User: The target is a 4Fe-4S Wbl-type domain-containing protein from Actinomycetes.

Target sequence: MRAPAKNPCGTCPYRTDVPAGVWHPEEYAKLPPFDRDTASQPPGLFLCHQQDQRVCAGWAGCHDMEESLGVRVAALTGVAEDVIEAVLDYVSPVPLFASGEEAARHGMSGVEEPPDPARKAIDNLTRKRQARLQREQDSDSTH

Starting minibinder: NPLLDFILKYSDKEIKEMSDEEAEKEIKKIEETSDDEVIEVFKSLGTDYTLEEVKEFKKNFKKFVKNFR

This is the structural model for those sequences.
């Protein structure tokens, strides 16, 4: 498990400056549950879609991580102390939405007719996903 | 369940601020909680522990509370 990056990723739904409609509606639906009181939150960390096993910086910056059930469970289940401390102390250098609900509402506003910046971001993510799948196929051993 | 109460009551930063007396009190509550009750708490949080893993957790919990401070 890796600490949040300095900056939220360029397609992070929590950033106020990212285009609406970059993610599928099902991905936006994952954001509001983390706004709940600790006992009602998902018990896991929200991970970056672009970087392997990295805590999402936008998620960490948008919420009070001291009230995160996922962070408390992670600390008790073997996530490194330095990673937990980095999550608890994270402050975003860029503006974020006030909640996962606001981030999801913004993201959903562009899903049906993505603006040109969102279309470019979607095309780039699609290309990266296809390249990753091709590498996985090429590296798959015949046994 | 004392483990679930602990998880919901204390943030990781609040654990750092516990007095020695408070910390020992919570450690005793967890040690006195049955292994099956601990398994049930972690299952409800999406973690399937074996009996052996729960015993290891209880050792690590003591170290965690004492050393994280």
């Amino acid at each position: 498990m890796r600490a949040p990056a300095k900056n939220p990723c360029g397609t992070c739904p929590y950033r106020t400056d990212v285009p609406a409609g970059v993610w599928h509606p099902e991905e936006y639906a994952k954001l509001p549950p983390f706004d709940r009181d600790t006992a009602s939150q998902p018990p896991g960390l929200f991970l970056c879609h672009q970087q392997d096993q990295r805590v999402c910086a936008g998620w960490a910056g948008c919420h009070d991580m001291e009230e995160s059930l996922g962070v408390r469970v992670a600390a008790l289940t073997g996530v490194a102390e330095d990673v937990i401390e980095a999550v608890l102390d994270y402050v975003s250098p860029v503006p974020l939405f006030a909640s996962g609900e606001e981030a999801a509402r913004h993201g959903m506003s562009g899903v049906e007719e993505p603006p040109d910046p969102a279309r470019k971001a979607i095309d780039n993510l699609t290309r990266k996903r296809q390249a990753r799948l091709q590498r996985e196929q090429d590296s798959d051993s015949t046994h | 369940n004392p483990l679930l109460d602990f998880i919901l009551k204390y943030s990781d930063k609040e654990i750092k601020e516990m007095s020695d007396e408070e910390a020992e009190k919570e450690i005793k509550k967890i040690e006195e909680t049955s292994d099956d009750e601990v398994i049930e708490v972690f299952k409800s949080l999406g973690t399937d522990y074996t009996l052996e893993e729960v015993k290891e957790f209880k050792k690590n919990f003591k170290k965690f509370v004492k050393n994280f401070r």

All structures and binding changes here are computed, not measured.

Would the F42H, L45Q variant be expected to bind more weakly than the starting design, or more strongly?

Model: Much more weakly, most likely. In the binder's fourth helix, F42 packs against target T77, and L45 against target P43, L69 and V73. With both made polar, no reliable pose emerges, suggesting that this largely nonpolar patch needs hydrophobic partners. The starting design remains the reference.

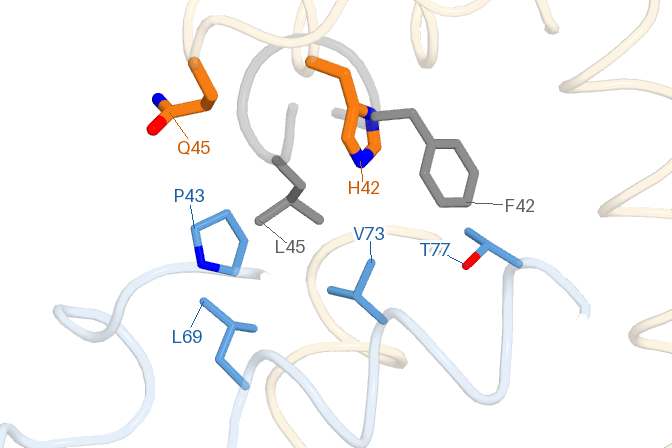
F42H and L45Q overlaid on the earlier pose near target P43, L69, V73 and T77, with old side chains gray, new ones orange and target residues blue. Each close-up shows one of several predicted models, with close polar atoms joined by dashes; the text follows the consensus of the predictions, so the two can differ.

User: Is the I7W, L8V variant predicted to strengthen or weaken binding?

Model: To weaken it greatly. In the binder's first helix, I7 rests on target L76 and L8 on target A39, and both make backbone hydrogen bonds to target R72. The variant has no dependable pose; bulky tryptophan or shorter valine may spoil the fit.

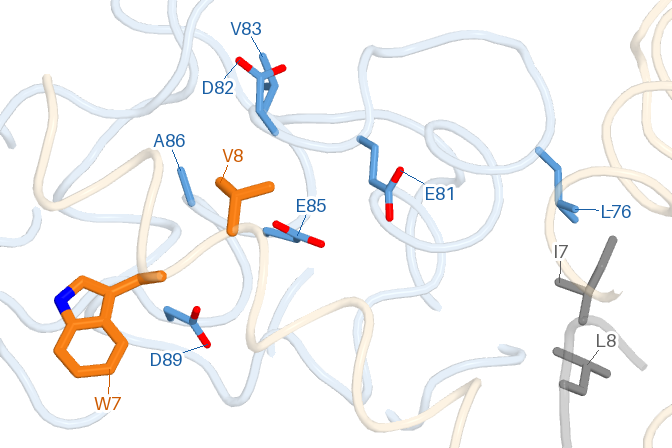
I7W and L8V overlaid on the earlier pose, with target L76, E81 and E85.

User: Does K9H with F57Y strengthen the binder's modelled hold?

Model: No, it gets far weaker. Binder K9, in the first helix, only grazes target R72, while F57, in the fifth, packs against target L76. A hydroxyl may be unwelcome beside that leucine, but the pose is uncertain and neither mutation is isolated.

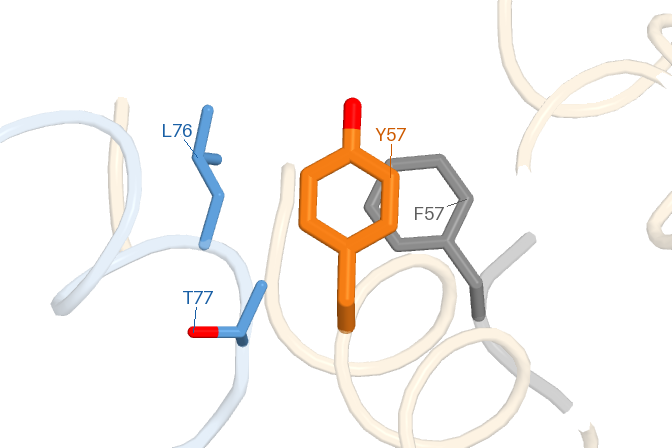
F57Y with target L76 and T77.

User: Is the I7L, F57A variant expected to hold on as well as the reference?

Model: No, far less well, and it has no trustworthy pose. Both original side chains lean on target L76. Alanine removes a ring and leucine shifts a branch, which plausibly loosens the packing around it.

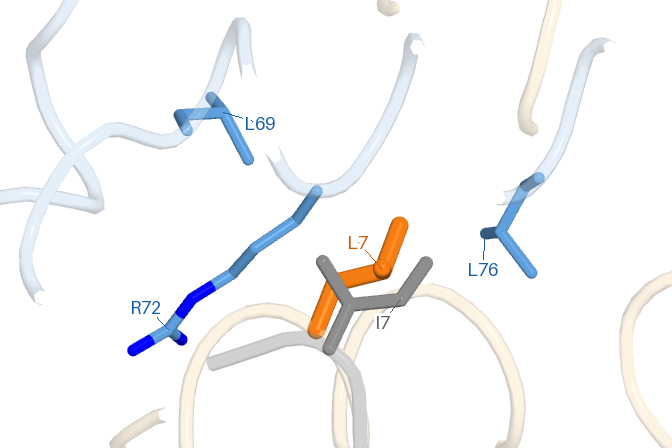
I7L with target L69, R72 and L76.

User: Can you tell me whether F68L makes this a weaker binder in the predictions?

Model: Not weaker; stronger, in fact. In the binder's fifth helix, F68 packs against target E81, which leucine hardly reaches. Binder D12 gains a backbone hydrogen bond to target E66, but also sits close to the like charges of E66 and E85, so the contacts don't clearly explain the gain. This variant becomes the reference.

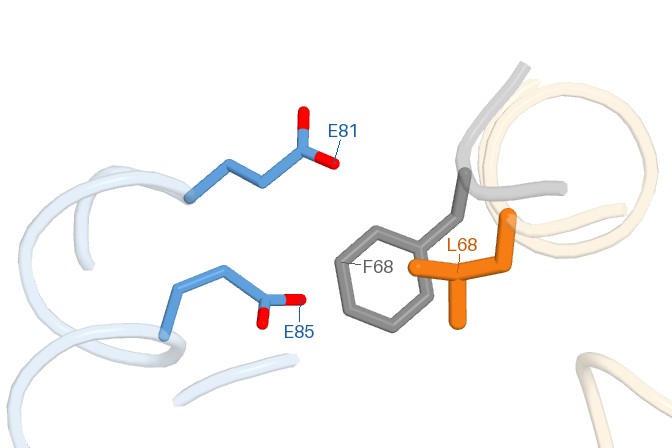
F68L with target E81 and E85.

User: Is the predicted effect of Y49R on affinity positive, negative or null?

Model: Negative. Binder Y49, in a loop, brushes target L76 and T77. Arginine packs against T77 yet fares worse, so perhaps the aromatic ring supports the binder's own structure, or suits these uncharged neighbours better.

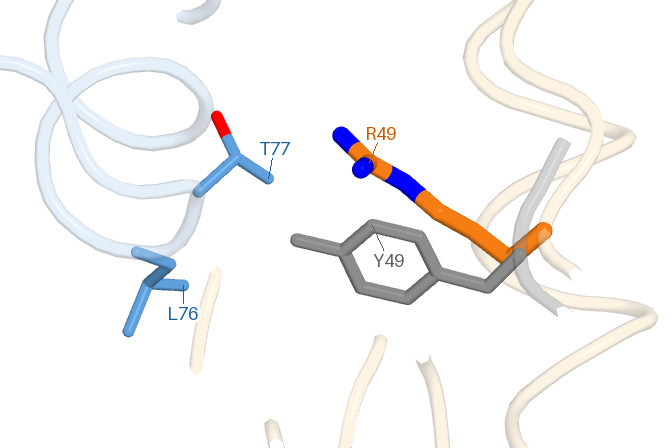
Y49R with target L76 and T77.

User: Would the K9R, S11P variant be predicted to bind more weakly or more strongly?

Model: Far more weakly, most likely. Arginine, like lysine, only skims target R72. Binder S11, in a loop, lies against target E66; proline keeps that contact and adds R72. The contacts don't account for the drop, though proline might strain the loop.

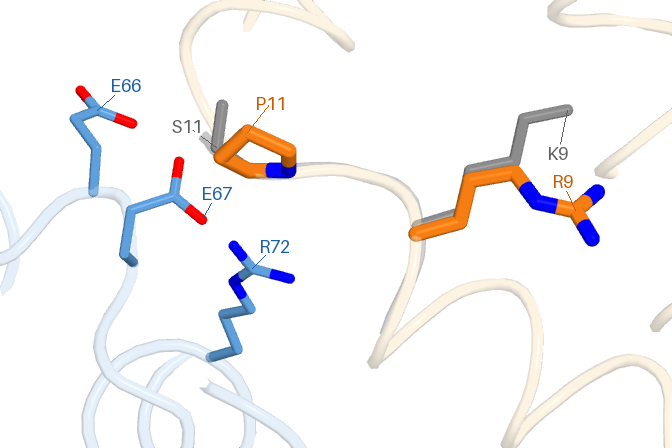
S11P and K9R with target E66, E67 and R72.

User: Is K9R with K16Y predicted to strengthen or weaken binding?

Model: To weaken it sharply. In the binder's second helix, K16 forms a salt bridge with target E85, whereas tyrosine makes no lasting contact. Losing that charge pair is a plausible cause, but K9R, still marginal against target R72, appears in both of these weakened variants and could contribute.

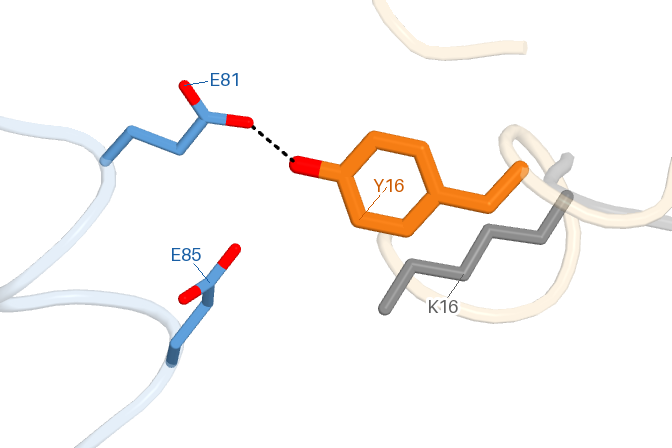
K16Y with target E81 and E85.

User: Does D12Y with I39K strengthen the computed hold?

Model: Yes, it does. Binder D12, in the second helix, packs against target L88 but sits near acidic E66 and E85. Tyrosine removes that repulsion, keeps the L88 contact and the backbone bond to E66, packs against target A75, I84 and E85, and hydrogen-bonds to E85. Binder position 39, in the fourth helix, stays off the target, so tyrosine is the likelier cause, though it isn't isolated. Both mutations join the reference.

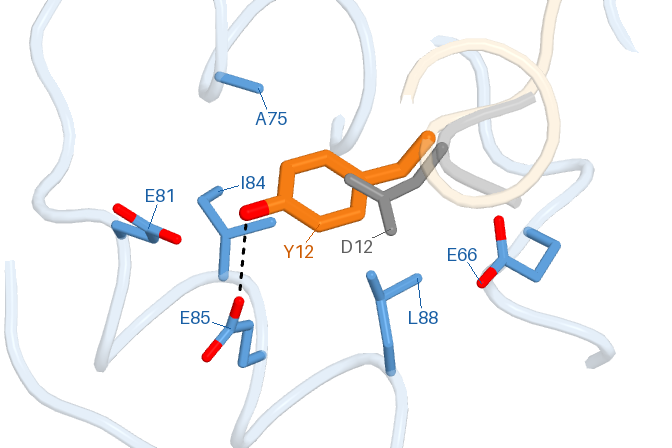
D12Y with target E66, A75, I84, E85 and L88.

User: Is the Y12Q, F42N variant expected to hold on as well as before?

Model: No, much less well. Glutamine keeps target E66 and L88 but gives up A75, I84 and E85, while asparagine lets go of T77. Binder F64 also shifts off target L76. New contacts elsewhere apparently cannot make up for the missing rings.

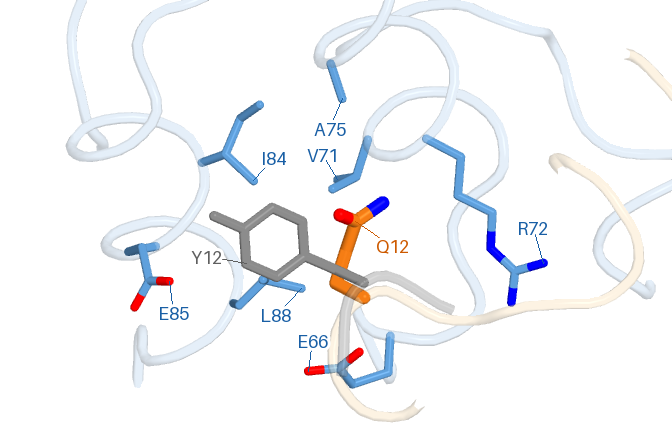
Y12Q with target E66, A75, I84, E85 and L88.

User: Might Y12D with L68F make this a weaker binder in the predictions?

Model: Yes, a weaker one. Both mutations restore starting residues. Aspartate loses the tyrosine's packing on target A75, I84 and E85 and again puts negative charge near E66, while position 68 scarcely meets target E81 either way. K39 is still present, so it evidently cannot sustain the earlier gains alone.

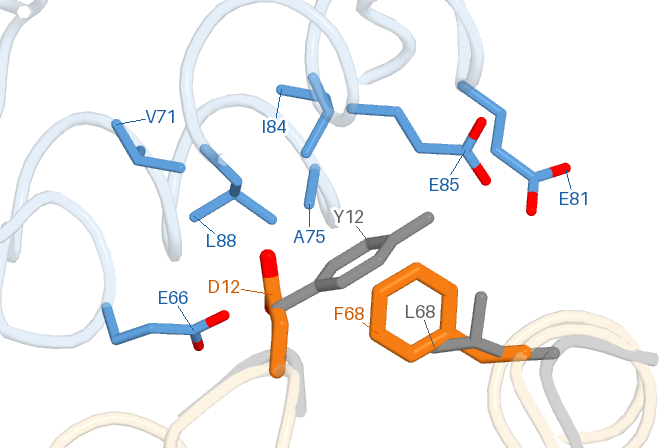
Y12D and L68F with target E66, A75, E81, I84 and E85.

User: Is the computed effect of Y49E with F64H on affinity positive, negative or null?

Model: Strongly negative. In the binder's fifth helix, F64 covers target A75 and L76, but histidine makes no stable contact. Glutamate loses Y49's light touch on target L76 and T77, and binder L45 slips off target V73. More polar side chains seem ill suited to this hydrophobic stretch.

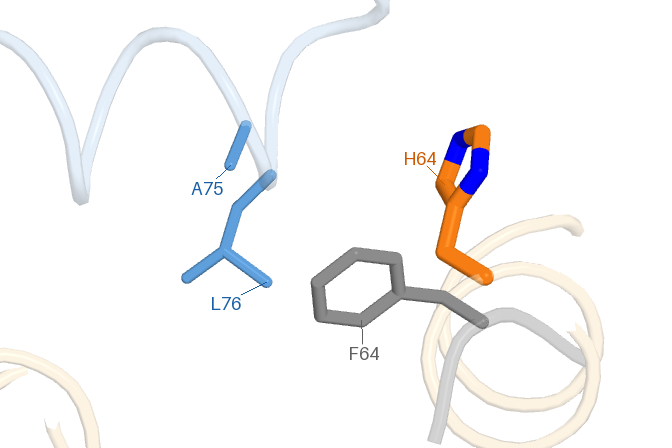
F64H with target A75 and L76.

User: Would the L8I, L45P variant be expected to bind more weakly or more strongly?

Model: Much more weakly, most likely. Isoleucine preserves the contacts with target A39 and R72. Proline loses target P43 and V73 and may distort the binder's fourth helix, making it the stronger suspect. Binder Y12 and K13 also lose their backbone bonds to target E66.

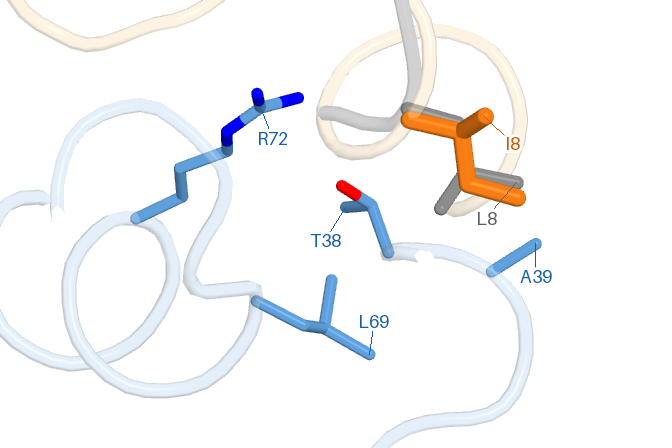
L8I with target T38, A39, L69 and R72.

User: Is N1S with K63E predicted to strengthen or weaken binding?

Model: To strengthen it. Binder position 1 is at the chain's start and 63 is in the fifth helix. Neither has a steady target contact before or after, so contacts don't explain the gain; an effect on the binder's own fold or charge is possible. Both mutations carry into the reference.

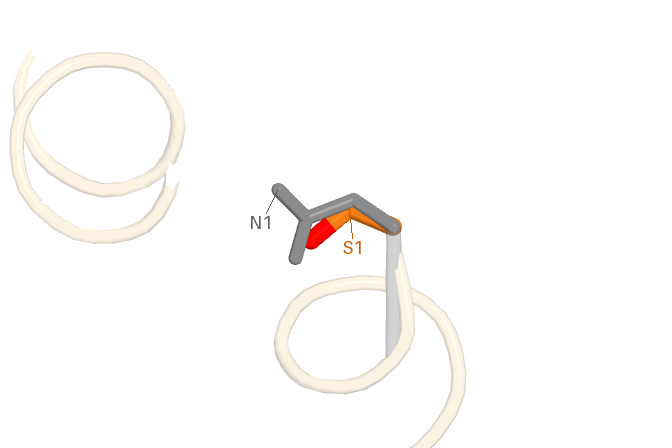
N1S, with no target residue near enough to draw.

User: Does S11N strengthen the modelled hold?

Model: No, it stays roughly where it was. Asparagine keeps the loop against target E66 and adds a hydrogen bond to E67, which may merely replace one with water. The reference keeps serine.

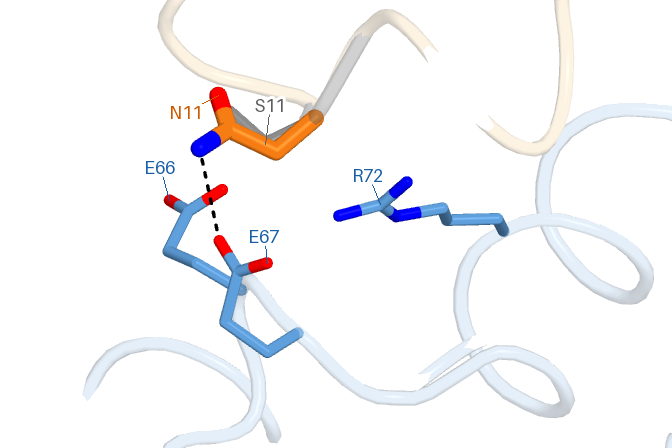
S11N with target E66, E67 and R72.

User: Is the F42K, Y49Q variant expected to hold on as well as the reference?

Model: No, far less well. Lysine only brushes target T77, where phenylalanine packs, and glutamine loses the light contact with L76 and T77. Binder Y12's backbone bond to target E66 goes too. The aromatic rings probably matter here, though their shares can't be separated.

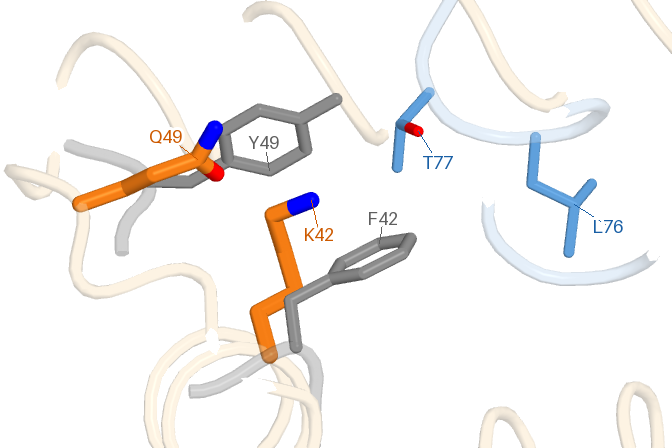
F42K and Y49Q with target L76 and T77.

User: Can you tell me whether Y10F with G46S weakens predicted binding?

Model: Not weaker, just about equivalent. Both sit in binder loops. Either ring at position 10 only skims target R72, and serine adds a faint touch on target P43 that glycine lacks. These edge positions seem to tolerate modest changes, and the reference stays as it is.

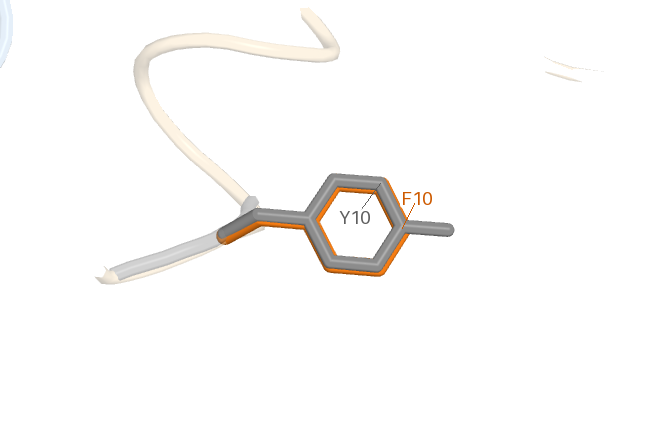
Y10F, with no target residue close enough to show.

User: Is the predicted effect of L45K with F64L on affinity positive, negative or null?

Model: Strongly negative. Lysine keeps target P43 but loses V73, and leucine keeps target L76 but loses A75. Binder Y12 also loses its backbone bond to target E66. A charge beside nonpolar residues and a smaller side chain may both thin the hydrophobic packing.

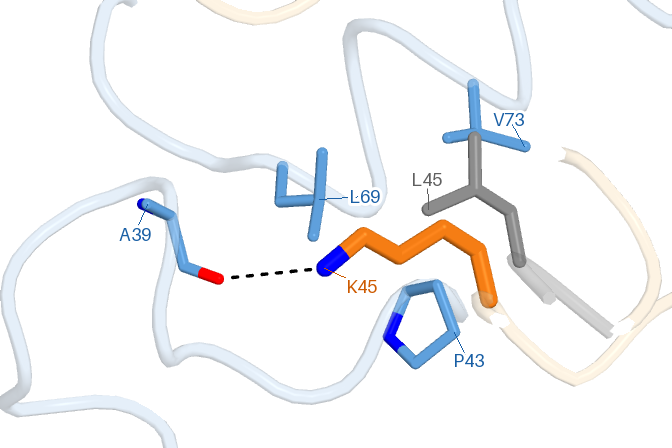
L45K with target A39, P43, L69 and V73.

User: Which design comes out best, and what does this target want?

Model: The best carries N1S, D12Y, I39K, K63E and F68L. It is predicted to bind far better than the start, with a confidently modelled interface.

Final sequence: SPLLDFILKYSYKEIKEMSDEEAEKEIKKIEETSDDEVKEVFKSLGTDYTLEEVKEFKKNFKEFVKNLR

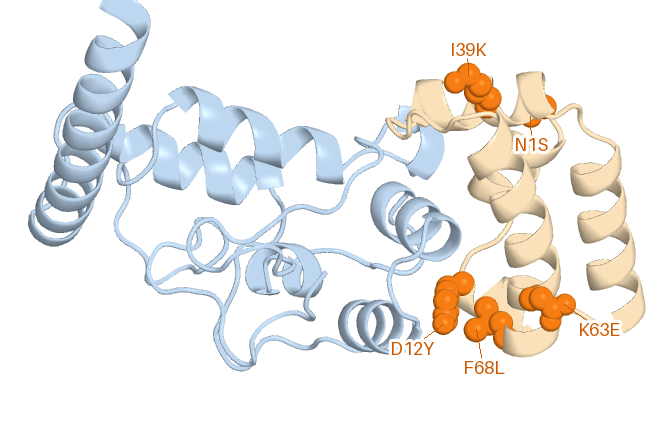
The final complex, target pale blue and binder pale orange, with side chains that differ from the start as orange spheres.

The predictions favor hydrophobic cover for the target's helical surface: binder I7, F57, F61 and F64 around target L76, F42 on T77, L45 on P43 and V73, and L8 on A39. Backbone hydrogen bonds link binder I7 and L8 to target R72, and binder Y12 and K13 to target E66.

Near target E85, they favor tyrosine at binder position 12, which both hydrogen-bonds to it and packs against A75, I84 and L88, and lysine at 16 for the salt bridge. Leucine is preferred to phenylalanine at binder position 68, tyrosine to arginine at 49, and serine or asparagine serves at 11.

They disfavor polar, charged or smaller replacements in the hydrophobic patch, an acid at binder position 12, and proline at 11 or 45. Most of that evidence comes from paired mutations, so it is firmer for regions than for single residues.